Redesigning a nanobody loop by loop against ABHD10

Near the centre of this site sits an aspartate, held in a loop between a second aspartate and an isoleucine. On one side of it the surface is charged and polar. On the other is a greasy hollow lined by phenylalanine, leucine and methionine. A binder here has to satisfy both.

The target is palmitoyl-protein thioesterase ABHD10, a mitochondrial enzyme, and the binder is a nanobody. All structures and binding outcomes described here were computed, not measured in a laboratory.

Target sequence: MLTSSYRDTPSFLESSGGDRIAYRHRRGDGPTILWLGGFLSDMNGSKIAAISSVAAARGWDFLCFDYFAHGETGGVFEEARVGRWRDNVLAVADSLTEGPVVAVGSSMGGHMLSLLIRERPGKVQAAGFIAPAADFATKLMLPSLSPEGQRQLETTGVYMMPGYERPVPLSQAFFDEATGHEVLNAPIAFDGPVRILHGMKDDIVPWQHGVRLLEAFSTPDAQIQLIKDGDHRLSRDQDLALLVQMVAELHGN

Starting nanobody: EVQLVESGGGLVQAGDSLRLSCTASGRTSTIRAMAWFRQAPGKEREFVSVISLSSGSTDYADSVRGRFSISADSAKNTVYLQMNSLKPEDTAVYYCAVNELFFGPLTRPEGEYHHWGQGTQVTVSS

In silico complex, binder last:
């Protein structure tokens, strides 16, 4: 069944950087749909499930994976860096896909998609974004650090940011390294279509930040759809229907 | 800078209702959520309720769930706390707070809040 095979034990890619990257690959017709997940996500989300289901029904090639310190890839989160997550994306794209891909990035995955476009010209033929958090560490997190976060960084060098299941350690080194991976400070060269979905009720990433990403892309074939009552997750049935429609448009079937 | 002004505190009897309000002014475009905390004499400040100004999502401390209701007029950066079935243990100074954090859960420890009001006294007599 589509749902059960989606949740099967992942395969692993041994990257040249030393990360053992967990992935799930439903083989099918190309181009590969490459999913780029968000901060603290894993391969079990509803948006992945929706795309996986339509990919299975239509025979599409679909690939998702867990970044270092996420899901089944594992690792010590204190050692995570934006550049390390970028390298995970590059390893997956280089080793597990043939030809150009249709890439879909959610939240932090929008930042990662933008890095993939920059680092591998021609690899992405079409780009889909859901509530994209381009430059999330330097333009969203760092400017809004809590008083406790500022105190912890100054005294210990690590902000133990409140998380859903456990605190998330974010070091000064993490933020410093992230400054080398910004994508919004200059135009993003790209010739393919860009489609962005963003909820206007998003209290994690302001929808205006999605418009900022739209403006950064050089291609004139770029559109944003604002869902007036949509939240950050965009996981209501009607939101997932829009997501599937976007992926189908970008895939060309 | 953000400034918070609470109002609506007072003296009531057990079983009564009271409605608090808090309005944020100044640089309000950075506000993501508004919360109520309370501090009883001799105790630490504790979380009461929170609401997201963008999504309308809410959370409550277990001690008030079902009795208190938080709501917002996000266009005016104002939050309301409707307190029903008040008990003497609800006696406290109630503080309004805002947070500007991205990512993570709606409900956060008090150190995660960027700006605080001066508080309004609620006294519930038996």
């Amino acid at each position: 069944m589509l749902t059960s095979s989606y949740r099967d034990t992942p395969s692993f890619l041994e990257s040249s950087g030393g990360d053992r990257i967990a992935y799930r690959h439903r083989r099918g017709d190309g181009p590969t749909i490459l999913w780029l997940g968000g901060f603290l996500s894993d391969m079990n989300g509803s948006k992945i499930a929706a795309i996986s289901s339509v990919a299975a029904a239509r025979g599409w090639d679909f690939l998702c994976f867990d970044y270092f310190a996420h899901g089944e890839t594992g690792g010590v989160f204190e050692e995570a860096r934006v550049g390390r997550w970028r390298d995970n994306v590059l390893a997956v794209a280089d080793s597990l896909t043939e030809g150009p891909v249709v890439a879909v990035g959610s939240s932090m995955g929008g930042h990662m998609l933008s890095l993939l476009i920059r680092e591998r010209p021609g690899k992405v033929q079409a780009a889909g974004f859901i509530a994209p958090a381009a430059d999330f560490a330097t333009k969203l997190m760092l400017p809004s650090l809590s008083p406790e976060g500022q105190r912890q960084l100054e005294t210990t060098g690590v902000y133990m940011m409140p998380g859903y299941e456990r605190p998330v350690p974010l070091s000064q080194a993490f933020f410093d390294e992230a400054t080398g991976h910004e994508v919004l400070n200059a135009p993003i060269a790209f010739d393919g279509p860009v489609r962005i979905l963003h909820g206007m009720k998003d209290d994690i990433v302001p929808w205006q930040h999605g418009v900022r990403l739209l403006e950064a892309f050089s291609t004139p074939d770029a559109q944003i759809q604002l869902i007036k009552d949509g939240d950050h997750r965009l996981s209501r049935d009607q939101d997932l229907a829009l997501l599937v429609q976007m992926v189908a448009e970008l895939h060309g079937n | 800078e953000v400034q918070l002004v609470e109002s609506g505190g007072g003296l009531v009897q057990a079983g009564d209702s009271l409605r608090l309000s808090c309005t944020a002014s100044g640089r309000t475009s950075t506000i993501r959520a508004m919360a109520w905390f309370r501090q009883a004499p001799g105790k630490e400040r504790e979380f009461v309720s929170v609401i997201s100004l963008s999504s309308g999502s809410t959370d409550y401390a277990d001690s008030v769930r079902g009795r208190f209701s938080i709501s917002a007029d996000s266009a005016k950066n104002t939050v309301y706390l409707q307190m029903n079935s008040l008990k003497p243990e609800d006696t406290a100074v109630y503080y309004c707070a805002v947070n500007e954090l991205f990512f993570g859960p709606l409900t956060r420890p008090e150190g995660e809040y960027h700006h605080w009001g001066q508080g309004t006294q609620v006294t519930v007599s038996s």

Numbering runs sequentially along each chain shown. The central aspartate is the target's Asp203. In the starting model, Ser52 and Ser55 of the nanobody's CDR2 hydrogen-bonded to it, while Phe102 and Phe103 of CDR3 reached the hollow. Further along CDR3, Glu112 hydrogen-bonded to the target's Ser146 and Tyr159. Each variant below is compared with the parent sequence, meaning the best design so far.

1. The first variant carried p.Phe103Val in CDR3, and it underperformed the starting design in silico. Phe103 had touched the target's Phe136, Met141, Met161 and Ile204. Val103 kept Met161 and met Phe39, but lost the other three, although the neighbouring Phe102 picked up Met141. A likely reason is size: valine is too small to fill a hollow that suited an aromatic ring. The starting design remained the parent.

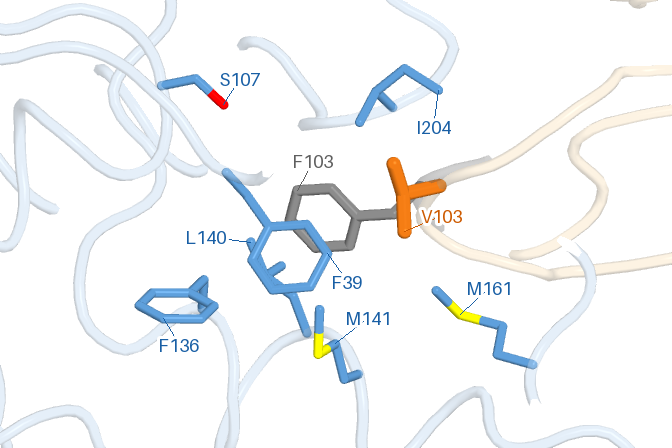
Binder p.Phe103Val, with the old side chain in gray, the new one in orange and target residues, including Phe136, Met141 and Ile204, in blue. Here and below, any dashes link polar atoms that lie close in one sampled model; the description keeps to bonds found in a majority of the models.

2. Next came p.Ser54Ala in CDR2, which outperformed the parent in silico. Ser54 had rested against the target's Lys201 and Asp203; Ala54 touched only Asp203. The serine hydroxyl had made no predicted hydrogen bond to the target, so losing it probably cost little. The contacts do not explain why the change should actually help. This variant became the parent sequence.

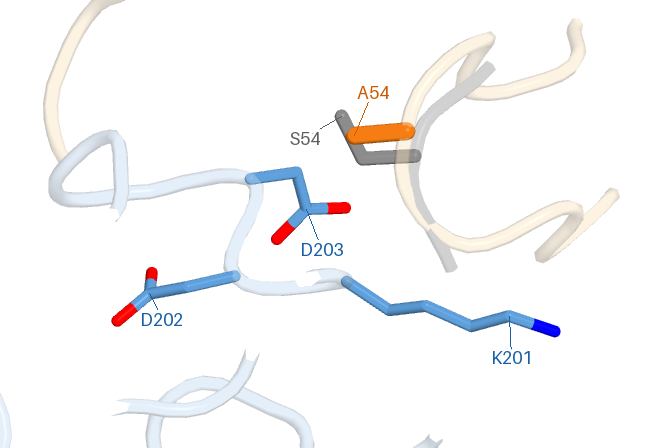
Binder p.Ser54Ala beside the target's Lys201, Asp202 and Asp203.

3. With p.Phe102Tyr in CDR3, the new variant outperformed its parent in silico. Phe102 had been touching only the target's Met141, whereas Tyr102 lay against Leu140, Ser144 and Pro206. Tyrosine keeps the aromatic ring and adds a polar hydroxyl, which may suit a patch that mixes greasy residues with a serine. Elsewhere, Ser55 gained contact with the target's Lys201 and Phe103 lost Met161. Tyr102 was carried forward.

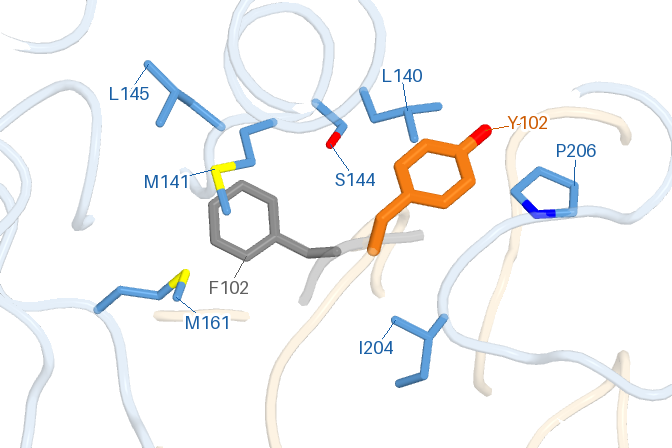
Binder p.Phe102Tyr, with the target's Leu140, Met141, Ser144 and Pro206 among the residues drawn.

4. The same position then received p.Tyr102Ile, and this variant underperformed the parent in silico. Ile102 kept the target's Leu140 and Pro206 and gained Ile204, but lost Ser144. Contacts from Ser52 to Asp203 and from Pro109 to Pro162 also disappeared. Isoleucine has no polar group to offer at the mixed patch, which may be part of the cost. Tyr102 stayed in the parent.

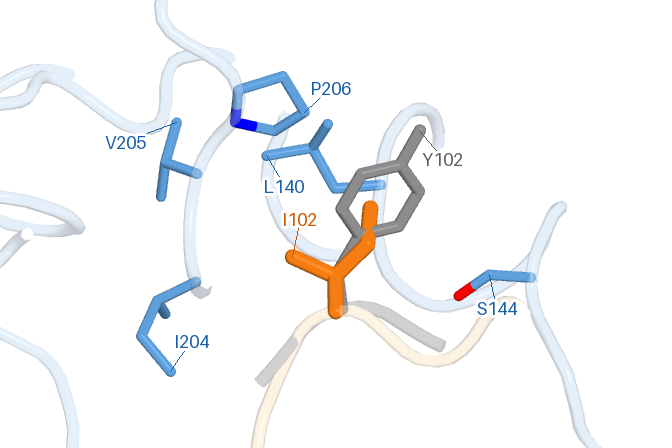
Binder p.Tyr102Ile near the target's Leu140, Ser144, Ile204 and Pro206.

5. One position earlier, p.Leu101Pro performed about the same as the parent in silico. Leu101 had touched the target's Ser146. Pro101 lost that contact and came only loosely near Ser144, Asp203 and Ile204, while Ser52 and Ser55 gave up contacts with Asp203 and Lys201 respectively. A greasy leucine probably gained little from a polar serine, so there was little to lose. The parent was unchanged.

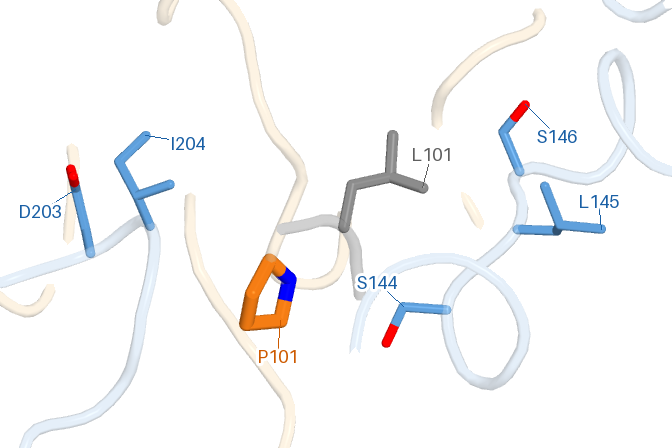
Binder p.Leu101Pro near the target's Ser144, Ser146, Asp203 and Ile204.

6. In CDR2, p.Ser55Glu underperformed the parent in silico. Ser55 had hydrogen-bonded to the target's Asp203 and touched Lys201. Glu55 lost both and placed a negative charge near two others, Asp203 and Asp231. Repulsion between like charges is the probable reason, and new contacts from Arg32 to Asp203 and from Ala54 to Lys201 did not make up for it. Ser55 stayed.

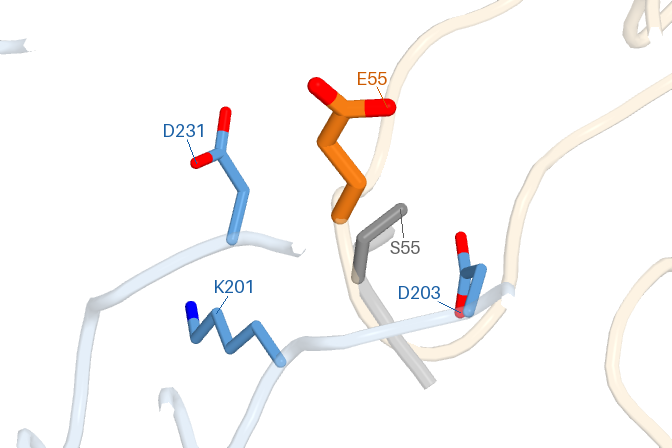
Binder p.Ser55Glu near the target's Lys201, Asp203 and Asp231.

7. The double variant p.Ser52Arg/p.Tyr102Ile also underperformed the parent in silico. Arg52 still touched the target's Asp203, but the hydrogen bond made by Ser52 was gone. Ile102 again lost Ser144, this time along with Pro206, and Phe103 no longer reached Phe136 or Leu140. Because p.Tyr102Ile had already done worse alone, the arginine's share is unclear. Its opposite charge to Asp203 was, at least, not enough to rescue the pair. Neither substitution was kept.

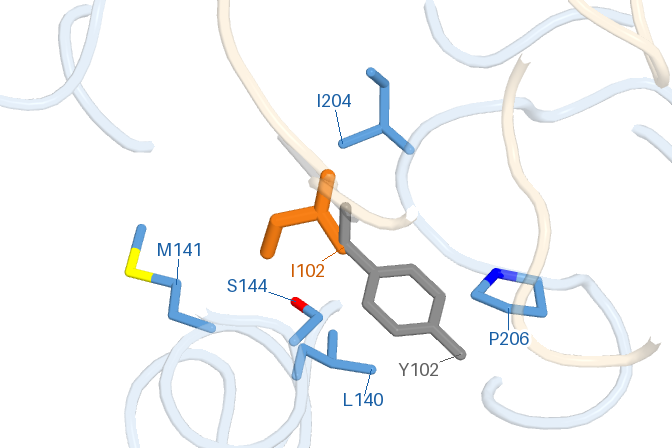
Binder p.Tyr102Ile from the double variant, near the target's Leu140, Met141, Ser144 and Pro206.

8. Two neighbouring CDR3 residues changed together in p.Leu101Val/p.Tyr102Val, which outperformed the parent in silico. Val101 kept the contact with the target's Ser146. Val102 kept Leu140, Ser144 and Pro206, and its backbone now hydrogen-bonded to Ser144. Phe103 gained Phe39 and Ala133, plus a backbone-to-backbone hydrogen bond with Ile204, while Gly104 lost its backbone hydrogen bond to Tyr164. The smaller side chains may have let the loop settle closer, though the pair cannot be credited separately. Both valines entered the parent sequence.

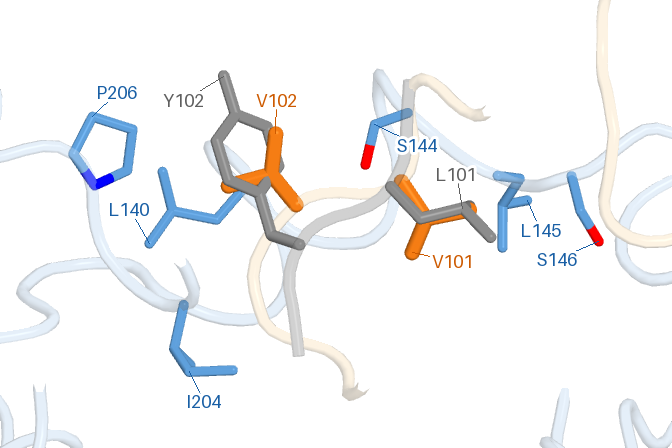
Binder p.Leu101Val and p.Tyr102Val near the target's Leu140, Ser144, Ser146 and Pro206.

9. Late in CDR3, p.Glu112His underperformed the parent in silico. Glu112 had hydrogen-bonded to the target's Ser146 and Tyr159 and also touched Pro162. His112 kept contact with Ser146 and met Glu148, but made neither hydrogen bond. Losing those polar links to two hydroxyl-bearing residues is the likeliest cost. Glu112 stayed.

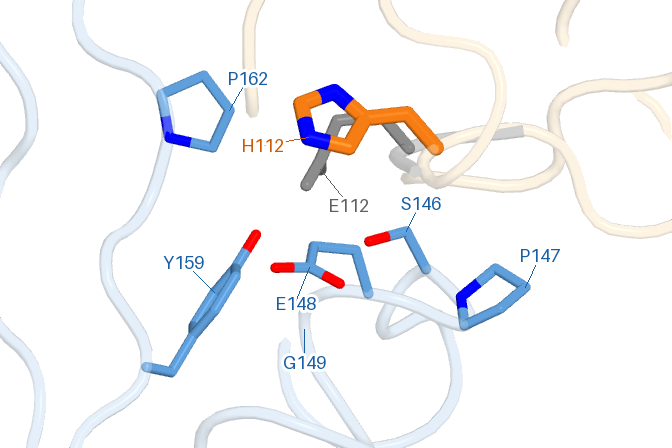
Binder p.Glu112His near the target's Ser146, Glu148, Tyr159 and Pro162.

10. The pair p.Ser55Asp/p.Phe103Met underperformed the parent in silico. Asp55 touched the target's Lys201 but lost the hydrogen bond to Asp203 and put a like charge beside it. Met103 kept its backbone hydrogen bond with Ile204 and much of the hollow, yet lost side-chain contact with Phe39, Ile204 and Val205. Charge repulsion is a plausible cause, but the two effects cannot be separated. Both original residues stayed.

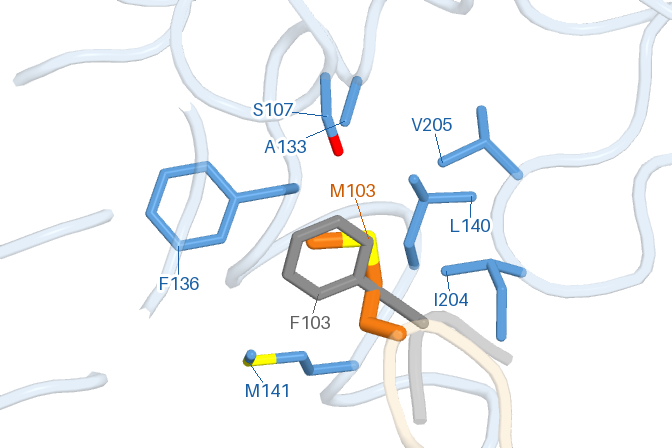
Binder p.Phe103Met from the double variant, near the target's Ala133, Phe136, Leu140, Met141 and Ile204.

11. Another pair, p.Glu112Leu/p.Tyr113Phe, underperformed the parent in silico by a wide margin. The model could not place this variant reliably, so its new contacts cannot be read. In the parent, Tyr113 was only loosely near the target's Pro147, while Glu112 held its two hydrogen bonds. Leucine's side chain cannot form such bonds, which may account for much of the drop, though the pair was never split. The parent was unchanged.

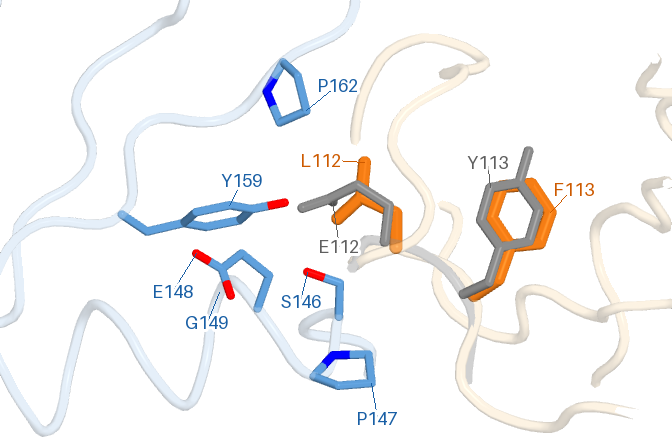
Binder p.Glu112Leu and p.Tyr113Phe laid onto the earlier design's pose, near the target's Ser146, Tyr159 and Pro162.

12. With p.Arg32Gly/p.Gly104Asn, spanning CDR1 and CDR3, the variant fell far below the parent in silico. Arg32's side chain had hydrogen-bonded to the backbone of the target's Asp203; glycine has no side chain to do so. Asn104 gained a hydrogen bond to the backbone of Pro162, but Phe103 lost Ala133, Phe136 and its backbone link with Ile204. Which substitution did the damage is unknown. Neither was kept.

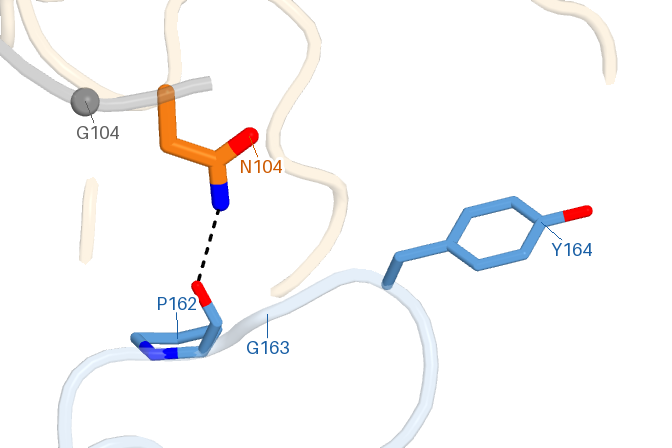
Binder p.Gly104Asn from the double variant, near the target's Pro162, Gly163 and Tyr164.

13. The variant p.Val101Phe/p.Gly111Ser, both in CDR3, was also far worse than its parent in silico. Phe101 reached the target's Met141, Ser144, Leu145, Tyr159 and Met161, more residues than Val101 had touched. Meanwhile Val102 lost Ser144 and Pro206, and Ser111 lost the backbone-to-backbone hydrogen bond with Glu148. The bulky ring may have displaced its neighbour, but the serine could share the blame. The parent stood.

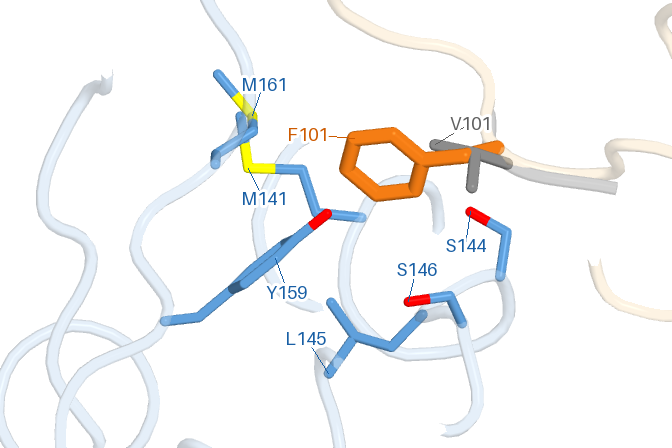
Binder p.Val101Phe from the double variant, near the target's Met141, Ser144, Leu145 and Tyr159.

14. Tested alone, p.Gly111Val underperformed the parent in silico. Val111 kept the backbone-to-backbone hydrogen bond with the target's Glu148 and added side-chain contact with it, while Pro109 lost Pro162. A greasy side chain gains little against a charged one, though the contacts do not fully explain the decline. Gly111 stayed.

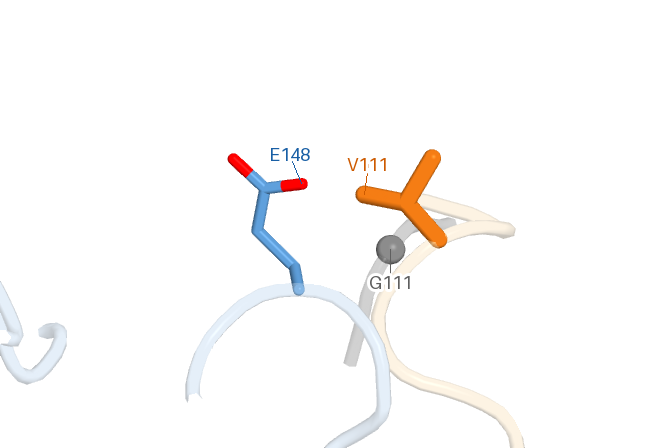
Binder p.Gly111Val beside the target's Glu148.

15. The pair p.Glu100Asp/p.Tyr113Trp underperformed the parent in silico. Both positions were only loosely near the target, by Ser144 and Pro147, and remained so. The visible losses lay elsewhere: Arg32's hydrogen bond to the backbone of Asp203, Ser52's contact with Asp203 and Val102's contact with Ser144. Any effect was therefore probably indirect, and the pair cannot be divided. The parent was not replaced.

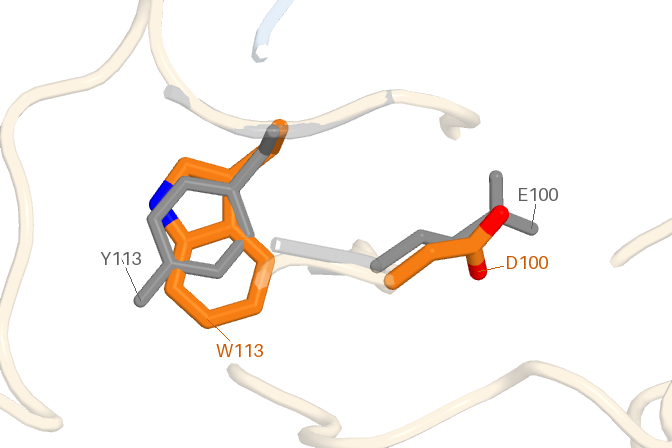
Binder p.Glu100Asp and p.Tyr113Trp, with no target residue close enough to be drawn.

The overall best was thus the p.Leu101Val/p.Tyr102Val variant, built on p.Ser54Ala. It differs from the starting nanobody by p.Ser54Ala/p.Leu101Val/p.Phe102Val and is predicted to be far better than it.

Final nanobody: EVQLVESGGGLVQAGDSLRLSCTASGRTSTIRAMAWFRQAPGKEREFVSVISLASGSTDYADSVRGRFSISADSAKNTVYLQMNSLKPEDTAVYYCAVNEVVFGPLTRPEGEYHHWGQGTQVTVSS

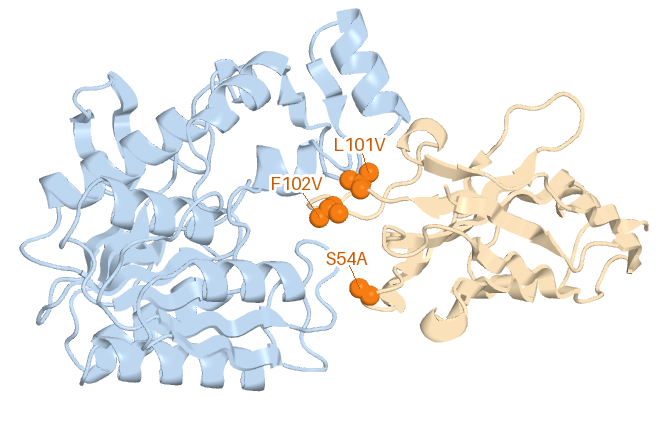
The whole final complex, with the target in pale blue, the binder in pale orange and the side chains that differ from the start as orange spheres.

What does this target want from a binder? Around Asp203, the predictions favor small, uncharged CDR2 residues. Serine at 55 can hydrogen-bond to it, whereas glutamate did worse alone and aspartate did worse in a pair. Serine at 52 plays a similar part, and arginine there did not help in its one paired test. Alanine suits position 54. Arg32 appears useful for its hydrogen bond to the Asp203 backbone, though it was only removed alongside another change.

For the hollow, position 103 calls for phenylalanine: valine fell short alone, and methionine did so in company. Valines at 101 and 102 work as a pair. Tyrosine at 102 also beat phenylalanine, but isoleucine did not serve, so greasiness alone is a poor guide there. At 112, glutamate's hydrogen bonds to Ser146 and Tyr159 look important, and glycine at 111 is best left alone. Above all, the predictions advise against adding negative charge beside Asp203, shrinking Phe103 or giving up Glu112.